# Mutations in a minibinder against a Paenibacillaceae NIPSNAP domain

The target was a NIPSNAP domain-containing protein from Paenibacillaceae.

Target sequence: MKGRGAMFKCFVEYRIASEHCSAYTQWMKARLVDNPHVHLYEGTEQPGLYVEVWEAATEGAAEQMKKERCDERSAWHEMTCWVPGGPSKVHAWIFRAV

Starting minibinder: GILEKMKEFYEKAKNEPEFLANEEAFREGLHSLFREMMAETEGMSEETRRRYHRLFDEFRKEMWEIRDEYKANQ

Computed backbone of the complex, before any changes:
């Protein structure tokens, strides 16, 4: 383990319904300005499929990020109204650098 | 507009215990307000929309604090 960074990432994946993409993009753009540790990607062959990559220094920080990101009381929860199938279709995983 | 509706929501949260009792309805009410905010701000500048989002974030936190206080006193 020595010599490898202890970097962790939380990946959050979901689809946004096409009719809601303008609202989602507007909302997410504003959120990203205030959350520089979050990076957003759209599928190159799957329009409307998004992956957020959250940068964390430790596994504990990544776990807290995942908890907050998926908390139904958080500001992040608002985007689930644009996800086909609702909150249960927002998927999150934590990965360790190897 | 949305600021007036947010004030109305706040007044109900402060004055109507039954408004706070059903967590699902309370959460759905906040979500509905958020959607109205998004609709009202659609044509506004990027800077102004960002200001509304930050304001709503703080409002959401305050509303949940009010409900949490109610629950703690039950």
């Amino acid at each position: 383990m020595k010599g490898r960074g202890a970097m962790f990432k939380c990946f959050v994946e979901y689809r946004i319904a096409s009719e809601h993409c303008s609202a989602y993009t507007q909302w997410m753009k504003a959120r990203l300005v205030d959350n520089p540790h979050v990076h957003l990607y759209e599928g190159t062959e799957q329009p409307g499929l998004y992956v957020e990559v959250w940068e964390a220094a430790t596994e504990g920080a990544a776990e807290q990020m995942k908890k907050e990101r998926c908390d139904e009381r958080s500001a992040w929860h608002e985007m689930t109204c644009w996800v086909p199938g609702g909150p249960s279709k927002v998927h999150a995983w934590i990965f360790r650098a190897v | 507009g949305i600021l007036e509706k947010m004030k109305e929501f706040y007044e109900k949260a402060k004055n109507e215990p039954e408004f706070l009792a059903n967590e699902e309805a309370f959460r759905e009410g906040l979500h509905s307000l958020f959607r109205e905010m998004m609709a009202e701000t659609e044509g506004m500048s990027e800077e102004t929309r960002r200001r509304y989002h930050r304001l709503f974030d703080e409002f959401r936190k305050e509303m949940w604090e009010i409900r949490d206080e109610y629950k703690a006193n039950q």

All structures and effects on binding described here came from computer prediction and are best read as plausible estimates, since none was measured.

## 1. D57E

Asp57, in the binder's fourth helix, formed a salt bridge with target Arg31. Lengthening it to glutamate was predicted to weaken binding, and the starting design remained the parent sequence.

Glu57 kept the salt bridge and also reached target Ala75, while binder Arg60 gained hydrogen bonds to the backbone of the target's Glu72–Ser74 loop. These added contacts did not explain the result.

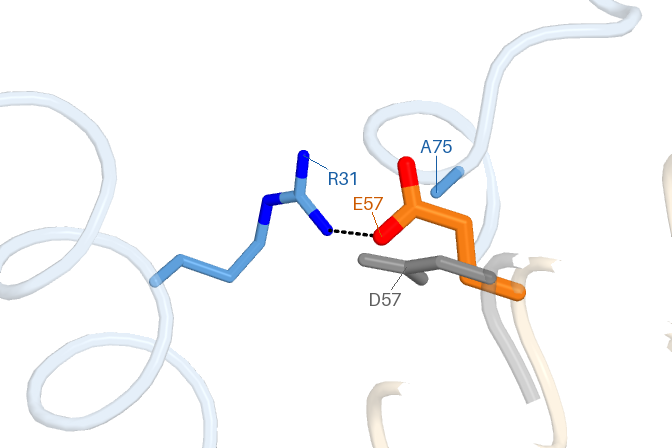
D57E beside target Arg31 and Ala75, with the old side chain in gray, the new one in orange and target residues in blue. Here and below, any dashes link polar atoms that lie close in one sampled model; the description keeps to bonds found in a majority of the models.

## 2. R35E/D68N

Binder Arg35, in the third helix, lay against target Cys81, and binder Asp68, in the fourth, paired with target Arg73. The double mutant was expected to reduce affinity and was set aside.

Glu35 found no stable partner, and Asn68 replaced the salt bridge with a hydrogen bond. Binder Glu23 picked up a salt bridge to target Arg73, and binder Arg60 bonded to the loop backbone, apparently without making up the difference. Either the lost Cys81 contact or the neutralized charge could have been responsible.

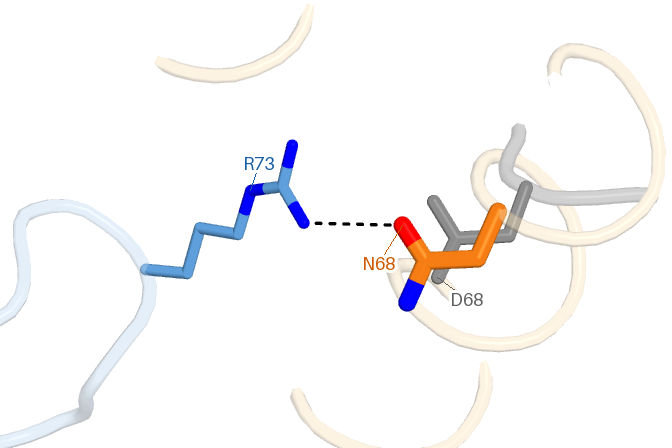
D68N beside target Arg73.

## 3. F34R/M38L

Both mutations fell on hydrophobic residues in the binder's third helix. Phe34 rested against target Trp27, Glu78 and Trp82, and Met38 against target Ala23, Trp27 and Trp82. Weaker binding was predicted, so the parent sequence was retained.

Arg34 formed a salt bridge with target Glu78, but lost Trp82 and brought its positive charge near target Arg31. Leu38 touched target Gln26 and Trp82 while giving up Ala23 and Trp27. Elsewhere, hydrogen bonds to target Glu78 and Gln26 disappeared and others formed to the loop backbone. Poorer coverage of the two tryptophans was a plausible cause, though the mutations could not be separated.

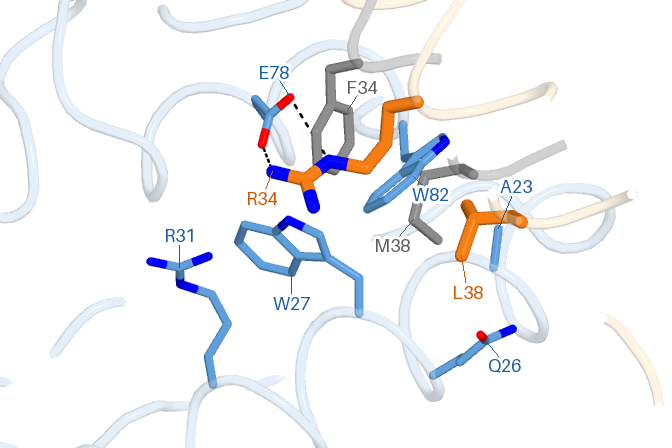
F34R/M38L with target Ala23, Gln26, Trp27, Arg31, Glu78 and Trp82.

## 4. D57G/W64Y

In the fourth helix, binder Asp57 paired with target Arg31, and binder Trp64 leaned on target Arg73. This mutant was expected to enhance affinity and became the parent sequence.

Gly57 gave up the salt bridge and only grazed target Ala75 and Glu78, whereas Tyr64 contacted both Glu72 and Arg73 in the target loop. Binder Phe34 now reached target Cys81, Phe56 met target Glu78, and Arg60 bonded to the backbone of target Glu72. Binder His31 let go of Glu78, and Arg27 lost its packing against Glu72. The smaller side chains may have let the helix settle more snugly, but neither mutation could be credited alone.

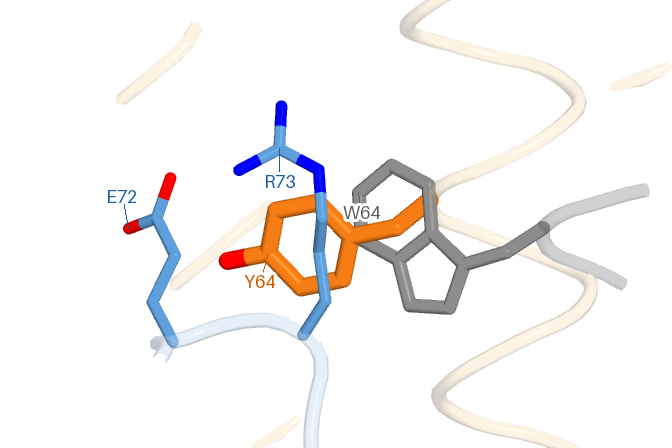
W64Y beside target Glu72 and Arg73.

## 5. F34L/E46N

Binder Phe34 now touched target Trp27, Glu78, Cys81 and Trp82, while Glu46, in the fourth helix, formed a salt bridge with target Lys29. The pair of mutations was predicted to weaken binding greatly and was not kept.

The binder shifted on the target. Leu34 retained Glu78 and Cys81 but reached neither tryptophan, and Asn46 hydrogen-bonded to target Gln26 instead of pairing with Lys29. Binder Met38 also slid away from target Ala23 and Trp27 toward Cys81. Leucine may have been too small to replace the aromatic ring, although the lost salt bridge could also have contributed.

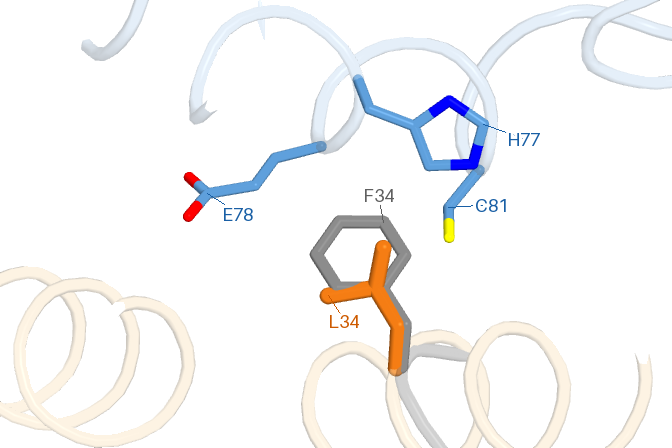
F34L with target His77, Glu78 and Cys81, the old binder overlaid on the new pose.

## 6. G57R/Y64D

Binder Gly57 made only glancing contact with target Ala75 and Glu78, and Tyr64 lay against target Glu72 and Arg73. A large drop in affinity was expected, and the parent sequence stood.

The mutant could not be placed reliably on the target, so the reasons were conjectural. Arginine would add bulk and positive charge near target Arg31, while aspartate would remove an aromatic surface and put a negative charge near target Glu72.

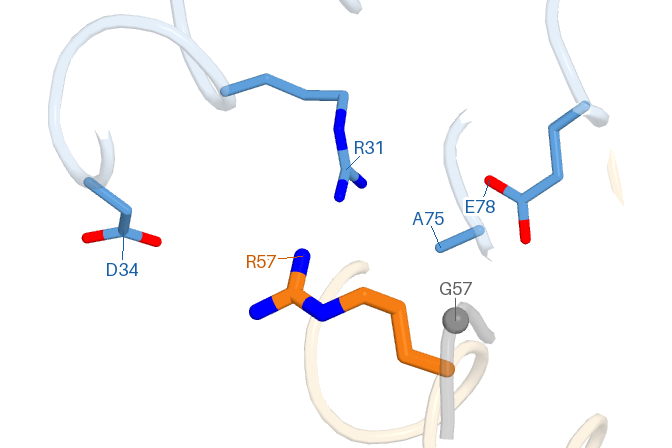
G57R with target Arg31, Asp34, Ala75 and Glu78.

## 7. R27M/M38Q

In the third helix, binder Arg27 formed a salt bridge with target Glu72, and Met38 covered target Ala23, Trp27 and Trp82. Binding was predicted to be much weaker, and both mutations were dropped.

No dependable binding arrangement emerged. Glutamine is about as long as methionine, but its polar amide probably suited this hydrophobic patch poorly. Any separate cost of removing the Arg27 charge was unknown.

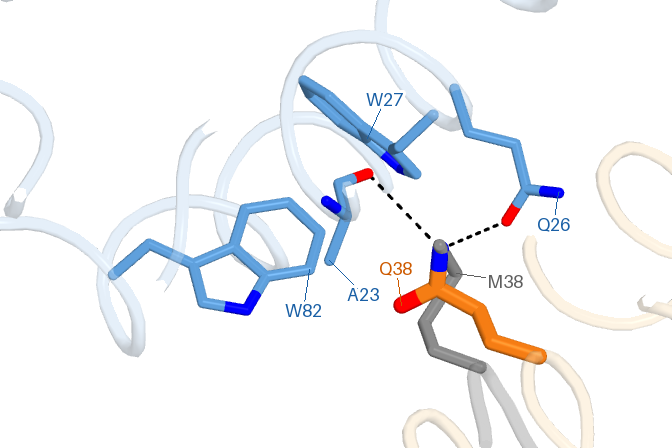
M38Q with target Ala23, Gln26, Trp27 and Trp82.

## 8. R27L/E42F

This mutant altered binder Arg27, the partner of target Glu72, together with Glu42, a third-helix residue that only brushed target Gln26. It was expected to reduce affinity sharply, leaving the parent sequence unchanged.

The binder's position was again uncertain. Leucine could not form the salt bridge, and a bulky phenylalanine may have fitted badly at the polar edge of the site, but no contacts were available to distinguish these explanations.

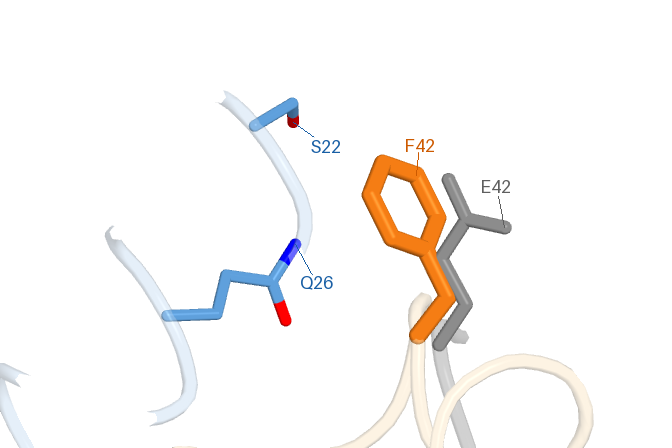
E42F near target Ser22 and Gln26.

## 9. F34L/R50I

Binder Phe34 sat among target Trp27, Glu78, Cys81 and Trp82, and Arg50, in the fourth helix, lay across target Ala30 and Val33. Replacing both was predicted to weaken binding substantially, and the mutant was discarded.

It had no well-defined placement. As both mutants containing F34L had fared badly, loss of the ring was a reasonable suspect. The short, branched isoleucine may also have lacked the reach of arginine.

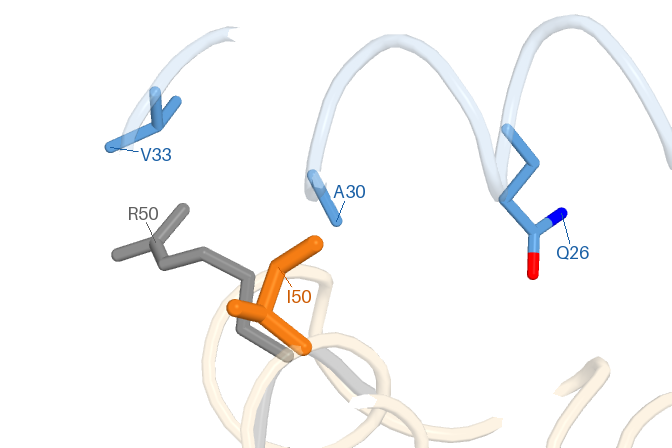
R50I with target Gln26, Ala30 and Val33, the mutant overlaid on the earlier design's pose.

## 10. F34M

Here binder Phe34 was changed alone, isolating the residue that touched target Trp27, Glu78, Cys81 and Trp82. Methionine was expected to reduce affinity severely, so phenylalanine stayed.

The prediction gave no trustworthy complex. Since methionine is also large and hydrophobic, the site probably needed the flat, rigid shape of an aromatic ring, in agreement with the arginine and leucine mutants.

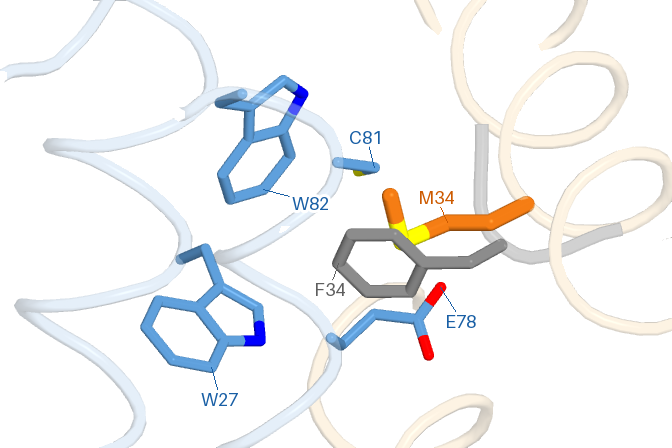
F34M with target Trp27, Glu78, Cys81 and Trp82.

## 11. M38E

Binder Met38, which contacted target Ala23, Trp27 and Trp82, was replaced by glutamate. Far weaker binding was predicted, and the mutation was not carried forward.

Glu38 touched only Trp82. A carboxylate is costly to strip of water and was probably a poor match for this nonpolar surface. Together with the leucine and glutamine mutants, this suggested a preference for a long, flexible, hydrophobic side chain.

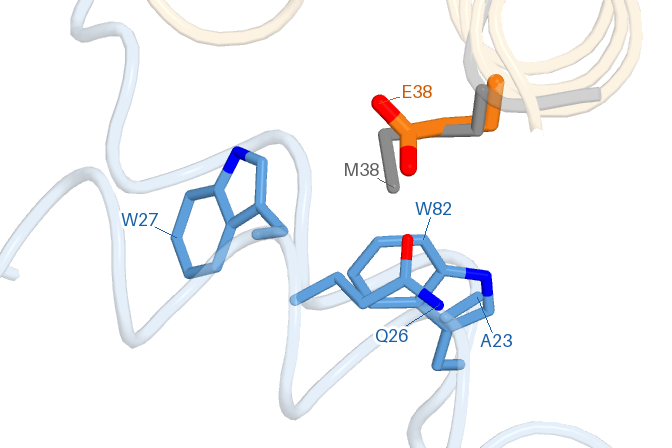
M38E with target Ala23, Gln26, Trp27 and Trp82.

## 12. E23R/H53I

Binder Glu23, in the third helix, sat near the like-charged target Glu72, and His53, in the fourth, rested on target Trp27 and Ala30. The mutant was predicted to strengthen binding and was adopted as the parent sequence.

Arg23 formed a salt bridge with Glu72, and Ile53 kept both of histidine's partners, although binder Arg60 no longer leaned on target Arg73. Turning repulsion into attraction and placing a nonpolar residue on a nonpolar surface could each have helped, and their shares were unresolved.

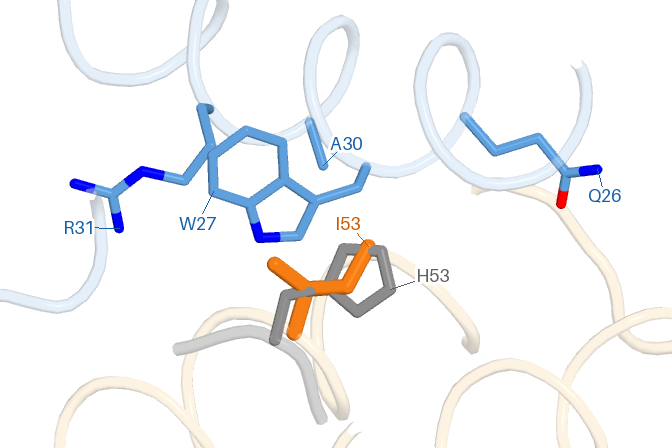
H53I with target Gln26, Trp27, Ala30 and Arg31.

## 13. F34M

This mutation was repeated in the new parent sequence, where binder Phe34 still contacted target Trp27, Glu78, Cys81 and Trp82. Affinity was again expected to fall steeply, and the mutant was rejected.

Its position on the target could not be established. The changes at binder positions 23 and 53 had apparently not relieved the need for the ring.

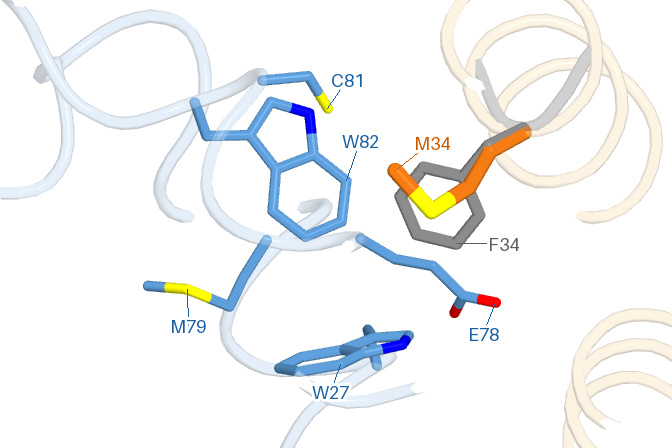
F34M with target Trp27, Glu78, Met79, Cys81 and Trp82, the mutant overlaid on the earlier design's pose.

## 14. R49Q

Binder Arg49, in the fourth helix, lay against target Gln26 and hydrogen-bonded to it. Glutamine was expected to enhance affinity, making this mutant the parent sequence.

Gln49 kept the hydrogen bond without the packing, and binder Arg27 lost its salt bridge to target Glu72. The contacts offered no clear explanation, though a shorter, neutral side chain may have made the same bond at less cost in flexibility.

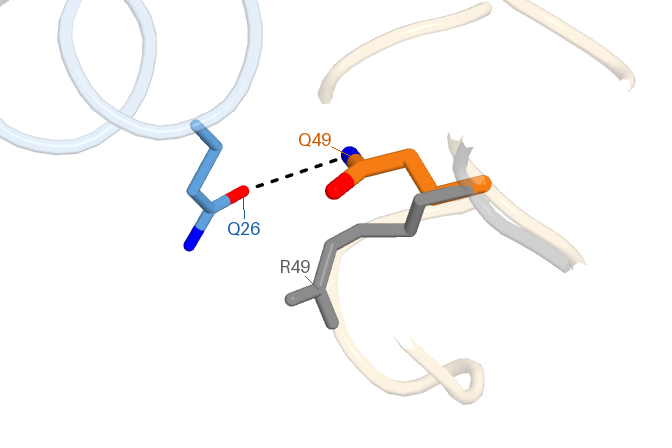
R49Q beside target Gln26.

## 15. E46Q/R60E

Binder Glu46 paired with target Lys29. Further along the fourth helix, Arg60 hydrogen-bonded to the backbone of target Glu72 and Ser74 and lay against His77 and Glu78. The mutant was predicted to weaken binding markedly and was not retained.

No reliable complex was obtained. Glutamate cannot donate hydrogen bonds to backbone carbonyls and would probably be repelled by target Glu78. Neutralizing position 46 may have added to the effect.

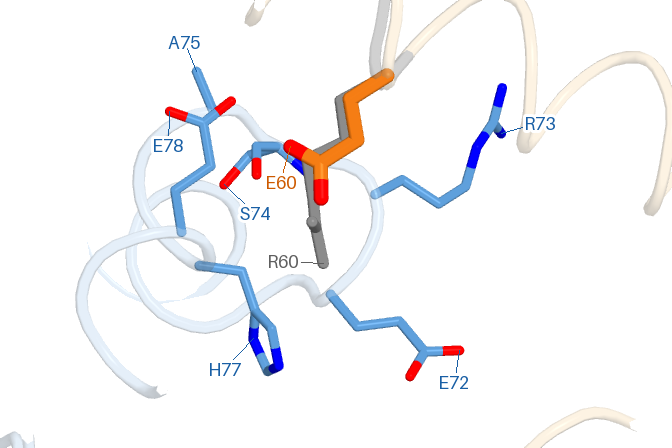
R60E with target Glu72, Arg73, Ser74, Ala75, His77 and Glu78, the mutant overlaid on the earlier design's pose.

## 16. I53A/R54K

Binder Ile53 covered target Trp27 and Ala30, and its neighbor Arg54 formed a salt bridge with target Asp34. These mutations were expected to reduce affinity considerably, so the parent sequence was kept.

Neither new residue held a lasting contact. Binder Met38 and Gln49 came to rest against target Gln26, and Arg27 regained its salt bridge, evidently without compensating. Alanine was probably too small for the space that histidine and isoleucine had filled, and lysine, despite its charge, may have lacked the reach and geometry of arginine.

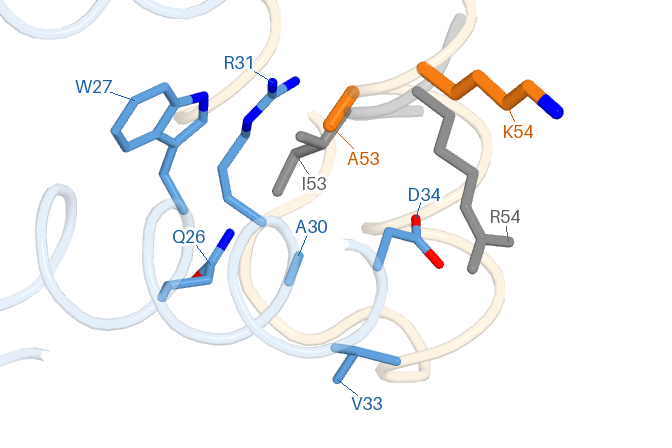
I53A/R54K with target Gln26, Trp27, Ala30, Arg31, Val33 and Asp34.

## Final design and preferences of the target

The best design was mutant 14, which carried E23R/R49Q/H53I/D57G/W64Y. It was predicted to bind much more strongly than the starting design, with a confidently modelled interface.

Final sequence: GILEKMKEFYEKAKNEPEFLANREAFREGLHSLFREMMAETEGMSEETQRRYIRLFGEFRKEMYEIRDEYKANQ

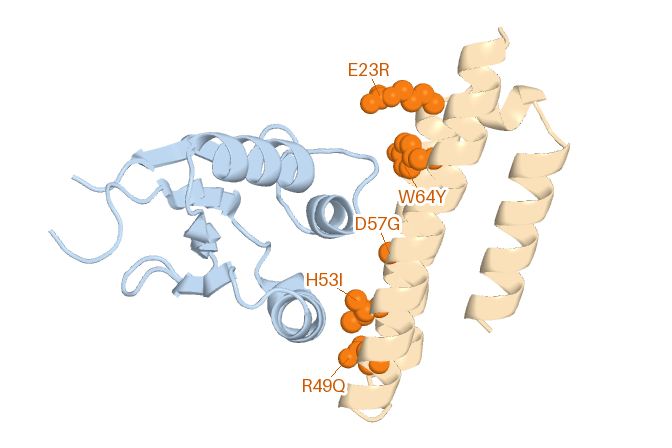
The final complex, with the target in pale blue, the binder in pale orange and side chains that differ from the start as orange spheres.

The predictions favored a hydrophobic center built around target Trp27 and Trp82, with an aromatic ring at binder position 34, methionine at 38 and a sizeable nonpolar residue such as isoleucine at 53. Phe34 and Met38 had the firmest support, since single mutations at each were expected to reduce affinity greatly.

Along the target's Glu72–Ser74 loop, the preferred binder had Arg23 opposite Glu72, Arg60 bonding to the backbone, Tyr64 against the loop and Asp68 opposite Arg73, with glycine nearby at 57. Along the target helix bearing Trp27, it used Glu46 for Lys29, Gln49 for Gln26, Arg50 for Ala30 and Val33, and Arg54 for Asp34. Most of these assignments rested on double mutants and were less certain.

The predictions disfavored nonaromatic residues at binder position 34, polar or charged ones at 38, long side chains at 57 and, more tentatively, alanine at 53 or an acid at 60. Extra polar contacts alone were a poor guide, and mutants that uncovered the target's tryptophans were consistently predicted to weaken binding.